# A nanobody against an adenine-specific DNA methylase domain

An aspartate stands out on one helix of this site, a negative charge beside a stretch of aromatic and aliphatic side chains and a short strand. The target is a DNA methylase adenine-specific domain-containing protein from Enterobacterales, and the binder is a 121-residue nanobody. All structures here are computed, and every verdict on binding is a prediction drawn from a modelled interface rather than a measurement.

Target sequence: MNDIQKLSKLITEIKNPSSPSNATNLIKGIELFTGFCLYLVCDGLAKKDFLFKITSEIFDGNIIKNMSKNEVVKYTKAAEAAFLYMDIIKQEEAFTDVLSELFEDLYLTGKNGDGLGQFLTPMDISSLTASLQATSGQSGTFYEECCGAGSMTLARLRERCRREGHYLEQAVQMNDIDPLMVKMAIVQIMAPVAFKDVDIKSVKIFNGNALLNNLKKSFSYTSYHNKKQKV

Starting nanobody, numbered sequentially along the chain: QVQLVESGGGLVQAGGSLRLSCAASGFTGPVWRMEWYRQAPGKEREGVAEIWDFGHGTRYADSVKGRFTISRDNAKNTVYLQMNSLKPEDTAVYYCNVLGLSSDGYFRNYWGQGTQVTVSA

The predicted pose of the binder on its target:
């Protein structure tokens, strides 16, 4: 079983024993996993003394405050999944889109009739991985509206690392109306910065829709002391 | 304004016990991770124990495992370190470290001023 399949299995095991086989439990499991990933990324950035801002609406520390002993098991599985995600990030090329591979595996596993797939539809999967094409521009800011998990931005950053090295003078701006997608985008863009030898000039990730002029900045990072591993 | 206040240090004979506390304030929302570090003269600062918000996430340095117990009171945002069977090599300044989001929007590790623990032979 490869690491994506292991990760997918752990996430499907994040469930309430009284209702283990419905789409609501899977989505809640993904939310818990993503929240823990976000905490690990923030911890990793802070341990490097990297300065960033995040709003309390996106960084919710109260999810587990009143957790029962039965719910501790769910949190343990989510933590194990989040640690495995970070291990995959550390092993893979910088800016690999691990979450898209995960969600494709969750969809395929669900179609194979083990009870879980009866609750996952193409629409459920697509809402978790939705993205819009980023604006073109080799030297400007990468923009990605309705970013989903950040697939287009990740691909552009990965290609630029291959050509230019791991310390990029690149600004990134992304937005999505779904707070879960905003968290996933933060995780996918910033996990390499936290745990690998890479950096980018700046990141701003918003919750909202630019067409409705209701964007709220959820996350910002600037490499103001850009160390550039010049040697 | 983030503020960390350590207390409970002092002088104790080998084999004795002390209980350190650190009260944290000025954070927006809950405080996720609270830690104790120590620094002996002429040595680098080292981690001693950590505890996460969910109460079951504790880890200890091998040198203190079984003798020290970390705990926290989330209502008071206070972390404790119960130090039993103290040895002279436990002599150090003990620092509270708190991972949290402050009202200025920054998420980072914050450090206390330290409290001296001295264990006499």

At the start, that aspartate, target Asp43, forms a salt bridge with binder Arg33 in CDR1, the first of three binding loops. CDR2 lies against target Ile64, Val72 and Tyr75, while CDR3 follows the target strand from Leu51 to Ile54. Each variant makes one edit to the reference, the best binder design so far.

## Loop contacts and the rim

The predicted binding call for p.Phe54Ser, in CDR2, is much weaker than the reference. The phenylalanine rests against target Ile64 and Tyr75, whereas with serine the nanobody cannot be placed reliably. A small polar group is probably a poor cover for this nonpolar surface.

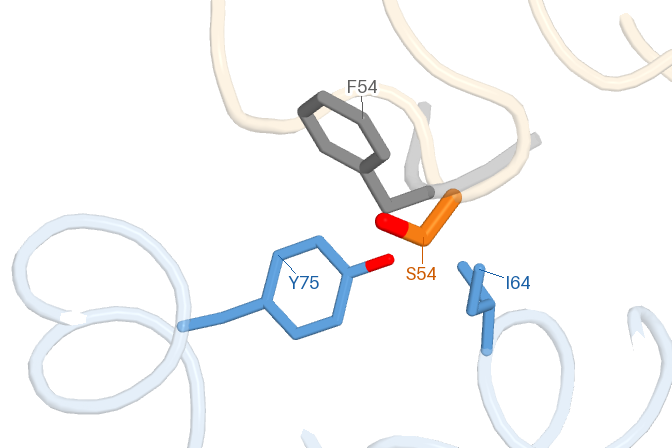
The p.Phe54Ser edit, with the old side chain in gray, the new one in orange, and target Ile64 and Tyr75 in blue. Here and below, any dashes link polar atoms that lie close in one sampled model; the text follows the consensus of the predictions, so the two can differ.

Binding is modelled for p.Gly105Thr, in CDR3, and the edit hurts it badly. The glycine makes a backbone-to-backbone hydrogen bond with target Ile54, and the variant yields no dependable complex. Threonine branches right beside the main chain, which may hinder that pairing.

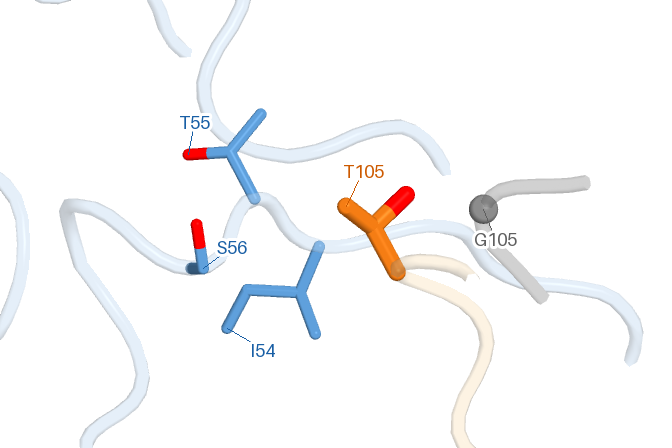
The p.Gly105Thr edit beside target Ile54, Thr55 and Ser56.

With p.Pro30Ile, in CDR1, predicted binding deteriorates versus the reference. The proline sits against target Gly61, but isoleucine leaves the binding geometry uncertain. The proline ring restricts the backbone and may help hold the loop in shape.

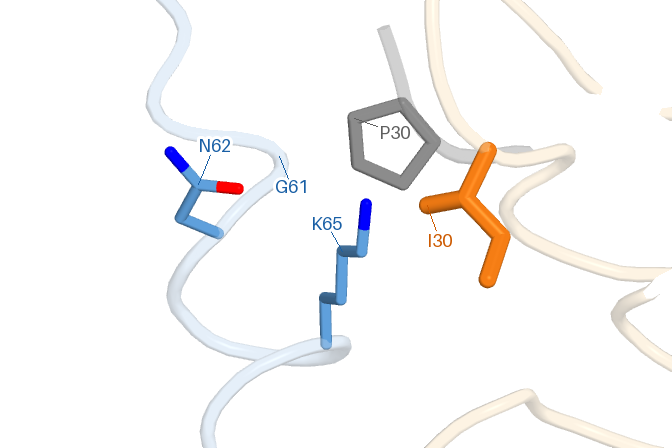
The p.Pro30Ile edit near target Gly61, Asn62 and Lys65.

Computed engagement of the target by the p.Phe107Asn variant wanes sharply. This CDR3 ring contacts target Cys42, Phe52 and Phe59, spanning helix and strand, and no convincing arrangement emerges without it. A short amide presumably cannot fill so hydrophobic a space.

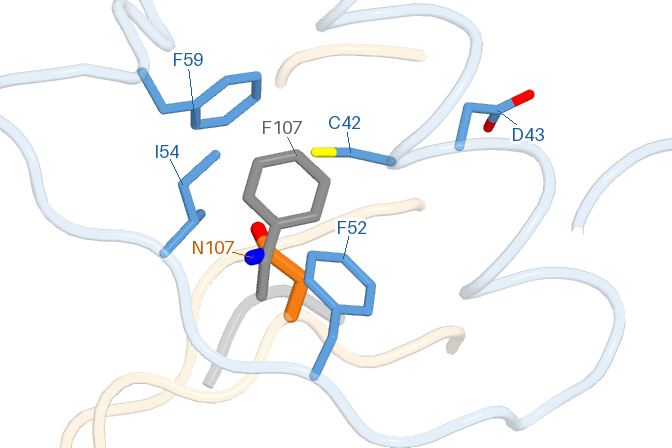
The p.Phe107Asn edit among target Cys42, Asp43, Phe52, Ile54 and Phe59.

For p.Asn109Asp, also in CDR3, the prediction is greatly weakened binding. The asparagine only grazes target Ala46 and Lys47, yet the aspartate variant has no trustworthy placement. The contacts do not explain this, since a nearby lysine might be expected to welcome an acid. The starting design remains the reference.

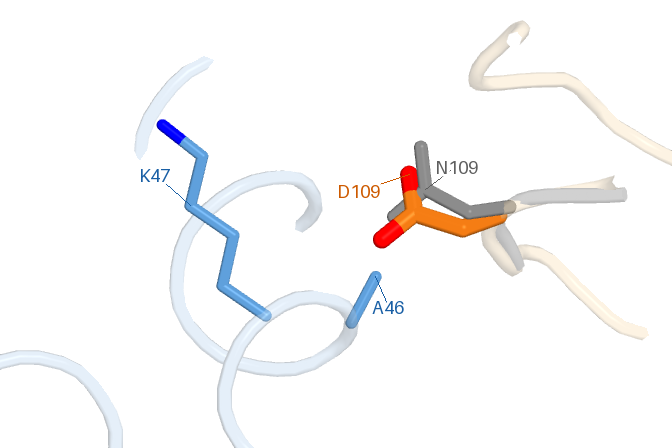
The p.Asn109Asp edit near target Ala46 and Lys47.

## The helical face and its neighboring loop

Modelling p.Leu99Val, in CDR3, indicates that it helps binding greatly. Leucine lies against target Asp43, while the shorter valine meets Lys47. Elsewhere, binder Asn97 gains a hydrogen bond to target Lys47, and binder Phe54 trades target Tyr75 for Ala79. These shifts suggest that the nanobody settles differently against the helices. This variant becomes the reference.

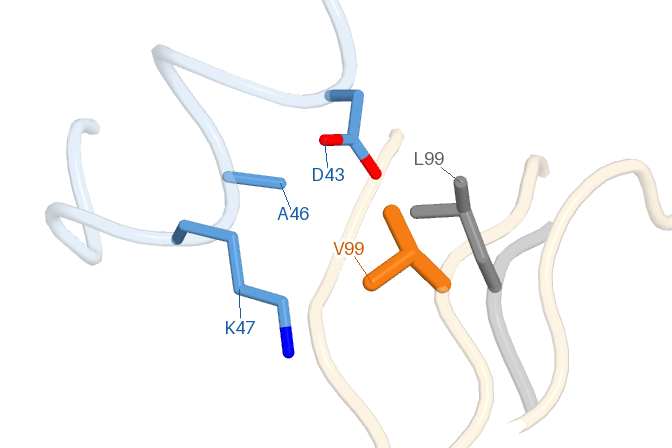
The p.Leu99Val edit facing target Asp43, Ala46 and Lys47.

With p.Phe54Val, expected binding holds about steady versus the reference. The CDR2 phenylalanine now touches target Phe36 and Ala79, and valine touches Phe36 and Met67. Taken with the earlier serine variant, this suggests that nonpolar character matters more here than an aromatic ring. Phenylalanine is retained.

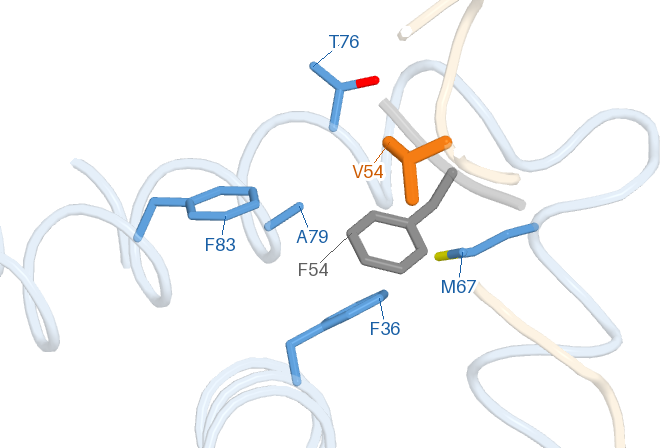
The p.Phe54Val edit with target Phe36, Met67, Thr76, Ala79 and Phe83.

Predicted engagement by the p.Asp53Ile variant intensifies. The CDR2 aspartate hardly reaches target Ile63, whereas isoleucine nestles against Ile64. Binder Trp32 also gains target Phe59, although two hydrogen bonds disappear: a backbone bond between binder Arg33 and target Tyr39, and the bond from binder Asn97 to target Lys47. Replacing a charge with hydrocarbon beside this oily loop plausibly outweighs those losses. The edit joins Val99 in the reference.

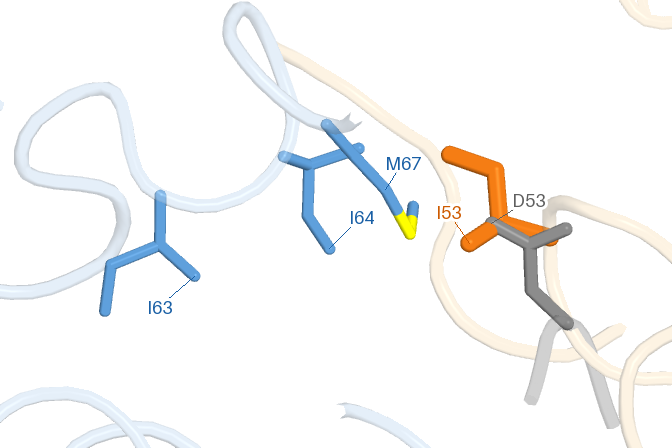
The p.Asp53Ile edit beside target Ile63, Ile64 and Met67.

The computed call for p.Trp52Phe, in CDR2, is weaker binding than the reference. Tryptophan lies among target Phe36, Tyr39 and Phe83, while phenylalanine merely brushes the last two. Binder Trp32 also loses target Phe59. The aromatic cluster seems to need the reach of the larger ring system, and tryptophan stays.

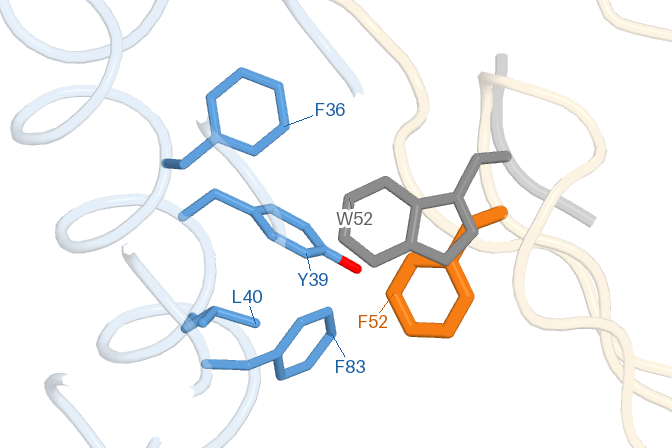
The p.Trp52Phe edit among target Phe36, Tyr39, Leu40 and Phe83.

## The CDR1 edge

When binding is computed for p.Thr28Val, the edit neither helps nor hurts appreciably. These similarly shaped side chains both skim target Ser56, so the hydroxyl probably contributes little. Binder Ile53 loses its contact with target Ile64 at no evident cost, a caution against crediting that contact alone for the earlier gain. The edit is not kept.

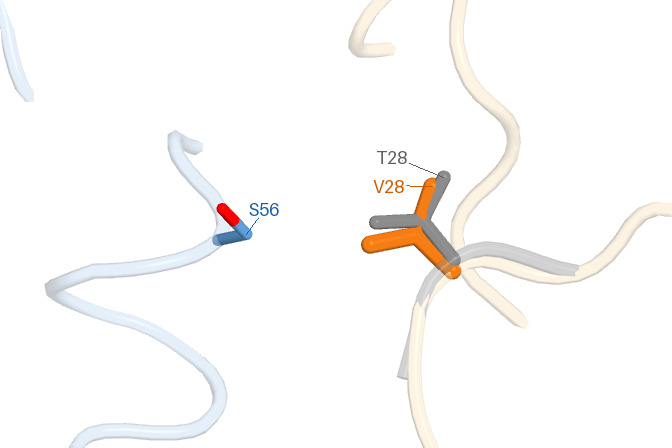
The p.Thr28Val edit near target Ser56.

## CDR3 along the charged helix and the strand

With p.Val99Arg, predicted binding improves over the reference. Valine at this stage touches target Asp43 and Lys47. Arginine keeps both, adds Ala46 and forms a salt bridge with Asp43, though it brings its positive charge close to that of Lys47.

Elsewhere, binder Trp32 gains target Ile63, and binder Asp104 gains a backbone hydrogen bond to target Lys53. Binder Glu35 loses its salt bridge with target Lys47, and binder Phe107 leaves target Ile54. The new ion pair and wider packing probably outweigh these costs. Arg99 replaces Val99 in the reference.

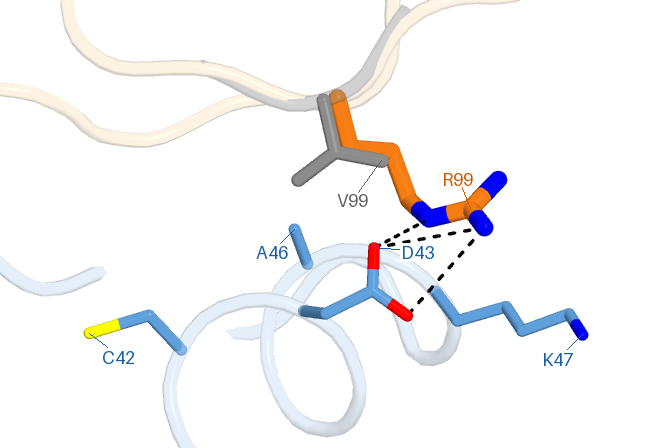
The p.Val99Arg edit facing target Cys42, Asp43, Ala46 and Lys47.

Modelled engagement by the p.Tyr106Trp variant persists essentially unchanged. Either ring covers target Leu51, Phe52 and Lys53. Tyrosine apparently supplies as much flat surface as this strand can use, and it is retained.

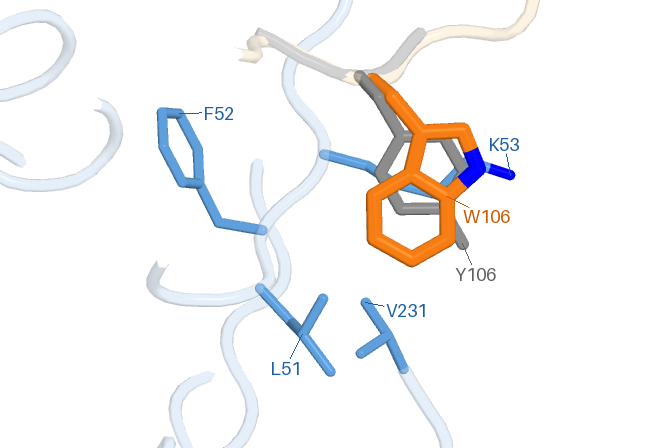
The p.Tyr106Trp edit alongside target Leu51, Phe52 and Lys53.

For p.Arg99Phe, the predicted call is far weaker binding than the reference. Phenylalanine still meets target Ala46 and Lys47 but gives up both the packing and the salt bridge with Asp43. Binder His56 and Tyr106 also lose target Val72 and Phe52 respectively, and the bond from binder Asp104 to target Lys53 disappears. Lost charge may be only part of the cause, since neutral valine is well tolerated here. A rigid, bulky ring may also unseat the loops. Arginine stays.

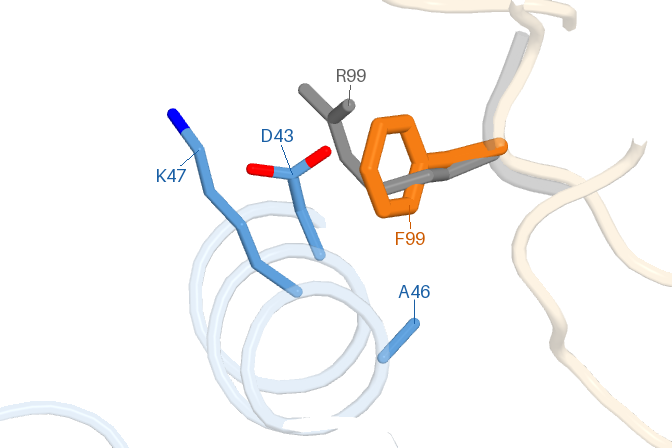
The p.Arg99Phe edit facing target Asp43, Ala46 and Lys47.

Binding is predicted for p.Gly105Asn, which brings no clear benefit or harm. Asparagine preserves the backbone pairing with target Ile54 and also leans on that residue, while binder Asp104 loses its hydrogen bond to target Lys53. Glycine is thus not essential. The earlier threonine result may reflect branching next to the backbone, although that variant comes from a different reference. Glycine is kept.

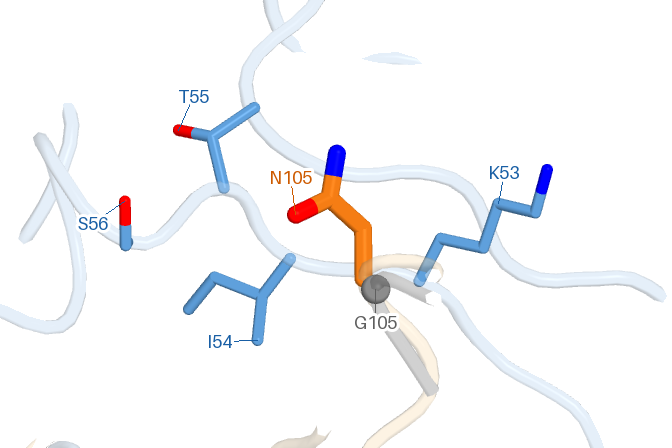
The p.Gly105Asn edit beside target Lys53, Ile54, Thr55 and Ser56.

With p.Leu101Met, computed binding holds roughly steady. Both side chains contact target Ile54, Ser56 and Phe59, as might be expected of nonpolar residues of similar size. Binder Phe54 gains target Ile64, while binder Trp32 and His56 lose target Phe59 and Val72 respectively. The edit is not carried forward.

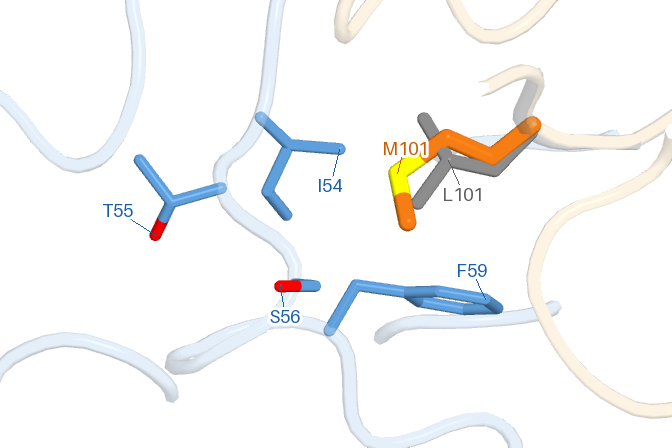
The p.Leu101Met edit with target Ile54, Thr55, Ser56 and Phe59.

## The interface as a whole

The best design is the reference established by p.Val99Arg. It differs from the start by p.Asp53Ile and p.Leu99Arg, is predicted to bind far better, and has a confidently modelled interface.

Final sequence: QVQLVESGGGLVQAGGSLRLSCAASGFTGPVWRMEWYRQAPGKEREGVAEIWIFGHGTRYADSVKGRFTISRDNAKNTVYLQMNSLKPEDTAVYYCNVRGLSSDGYFRNYWGQGTQVTVSA

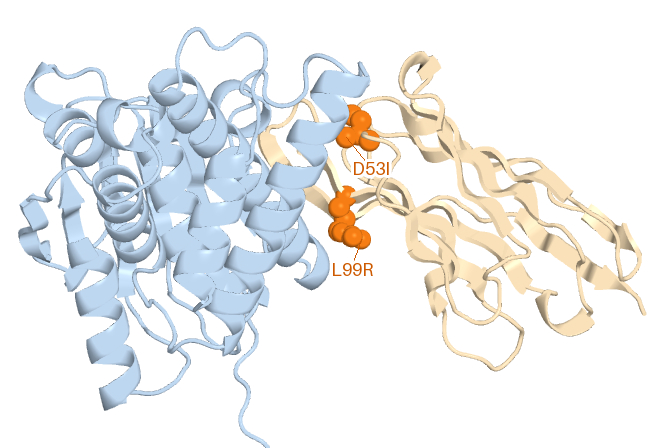
The whole final complex, with the target in pale blue, the binder in pale orange and the side chains that differ from the start as orange spheres.

The predictions favor a broad hydrophobic surface with positive charge directed at target Asp43. Binder Arg33 and Arg99 both pair with that aspartate. At position 99, compact valine is the next best choice tried, and leucine and phenylalanine are disfavored.

Large aromatics carry much of the modelled packing. Binder Trp52 fits the cluster of target Phe36, Tyr39 and Phe83, and binder Phe107 links helix and strand. Binder Trp32 also packs widely, though no variant tests it. Nonpolar side chains are favored at binder positions 53 and 54, with isoleucine at the first and phenylalanine or valine at the second.

Along the target strand, the predictions accept leucine or methionine at binder position 101, tyrosine or tryptophan at 106, and glycine or asparagine at 105, where both keep the backbone bond to target Ile54. They argue against small polar replacements for binder Phe54 and Phe107, a smaller ring at 52, threonine at 105, isoleucine in place of Pro30, and aspartate at 109.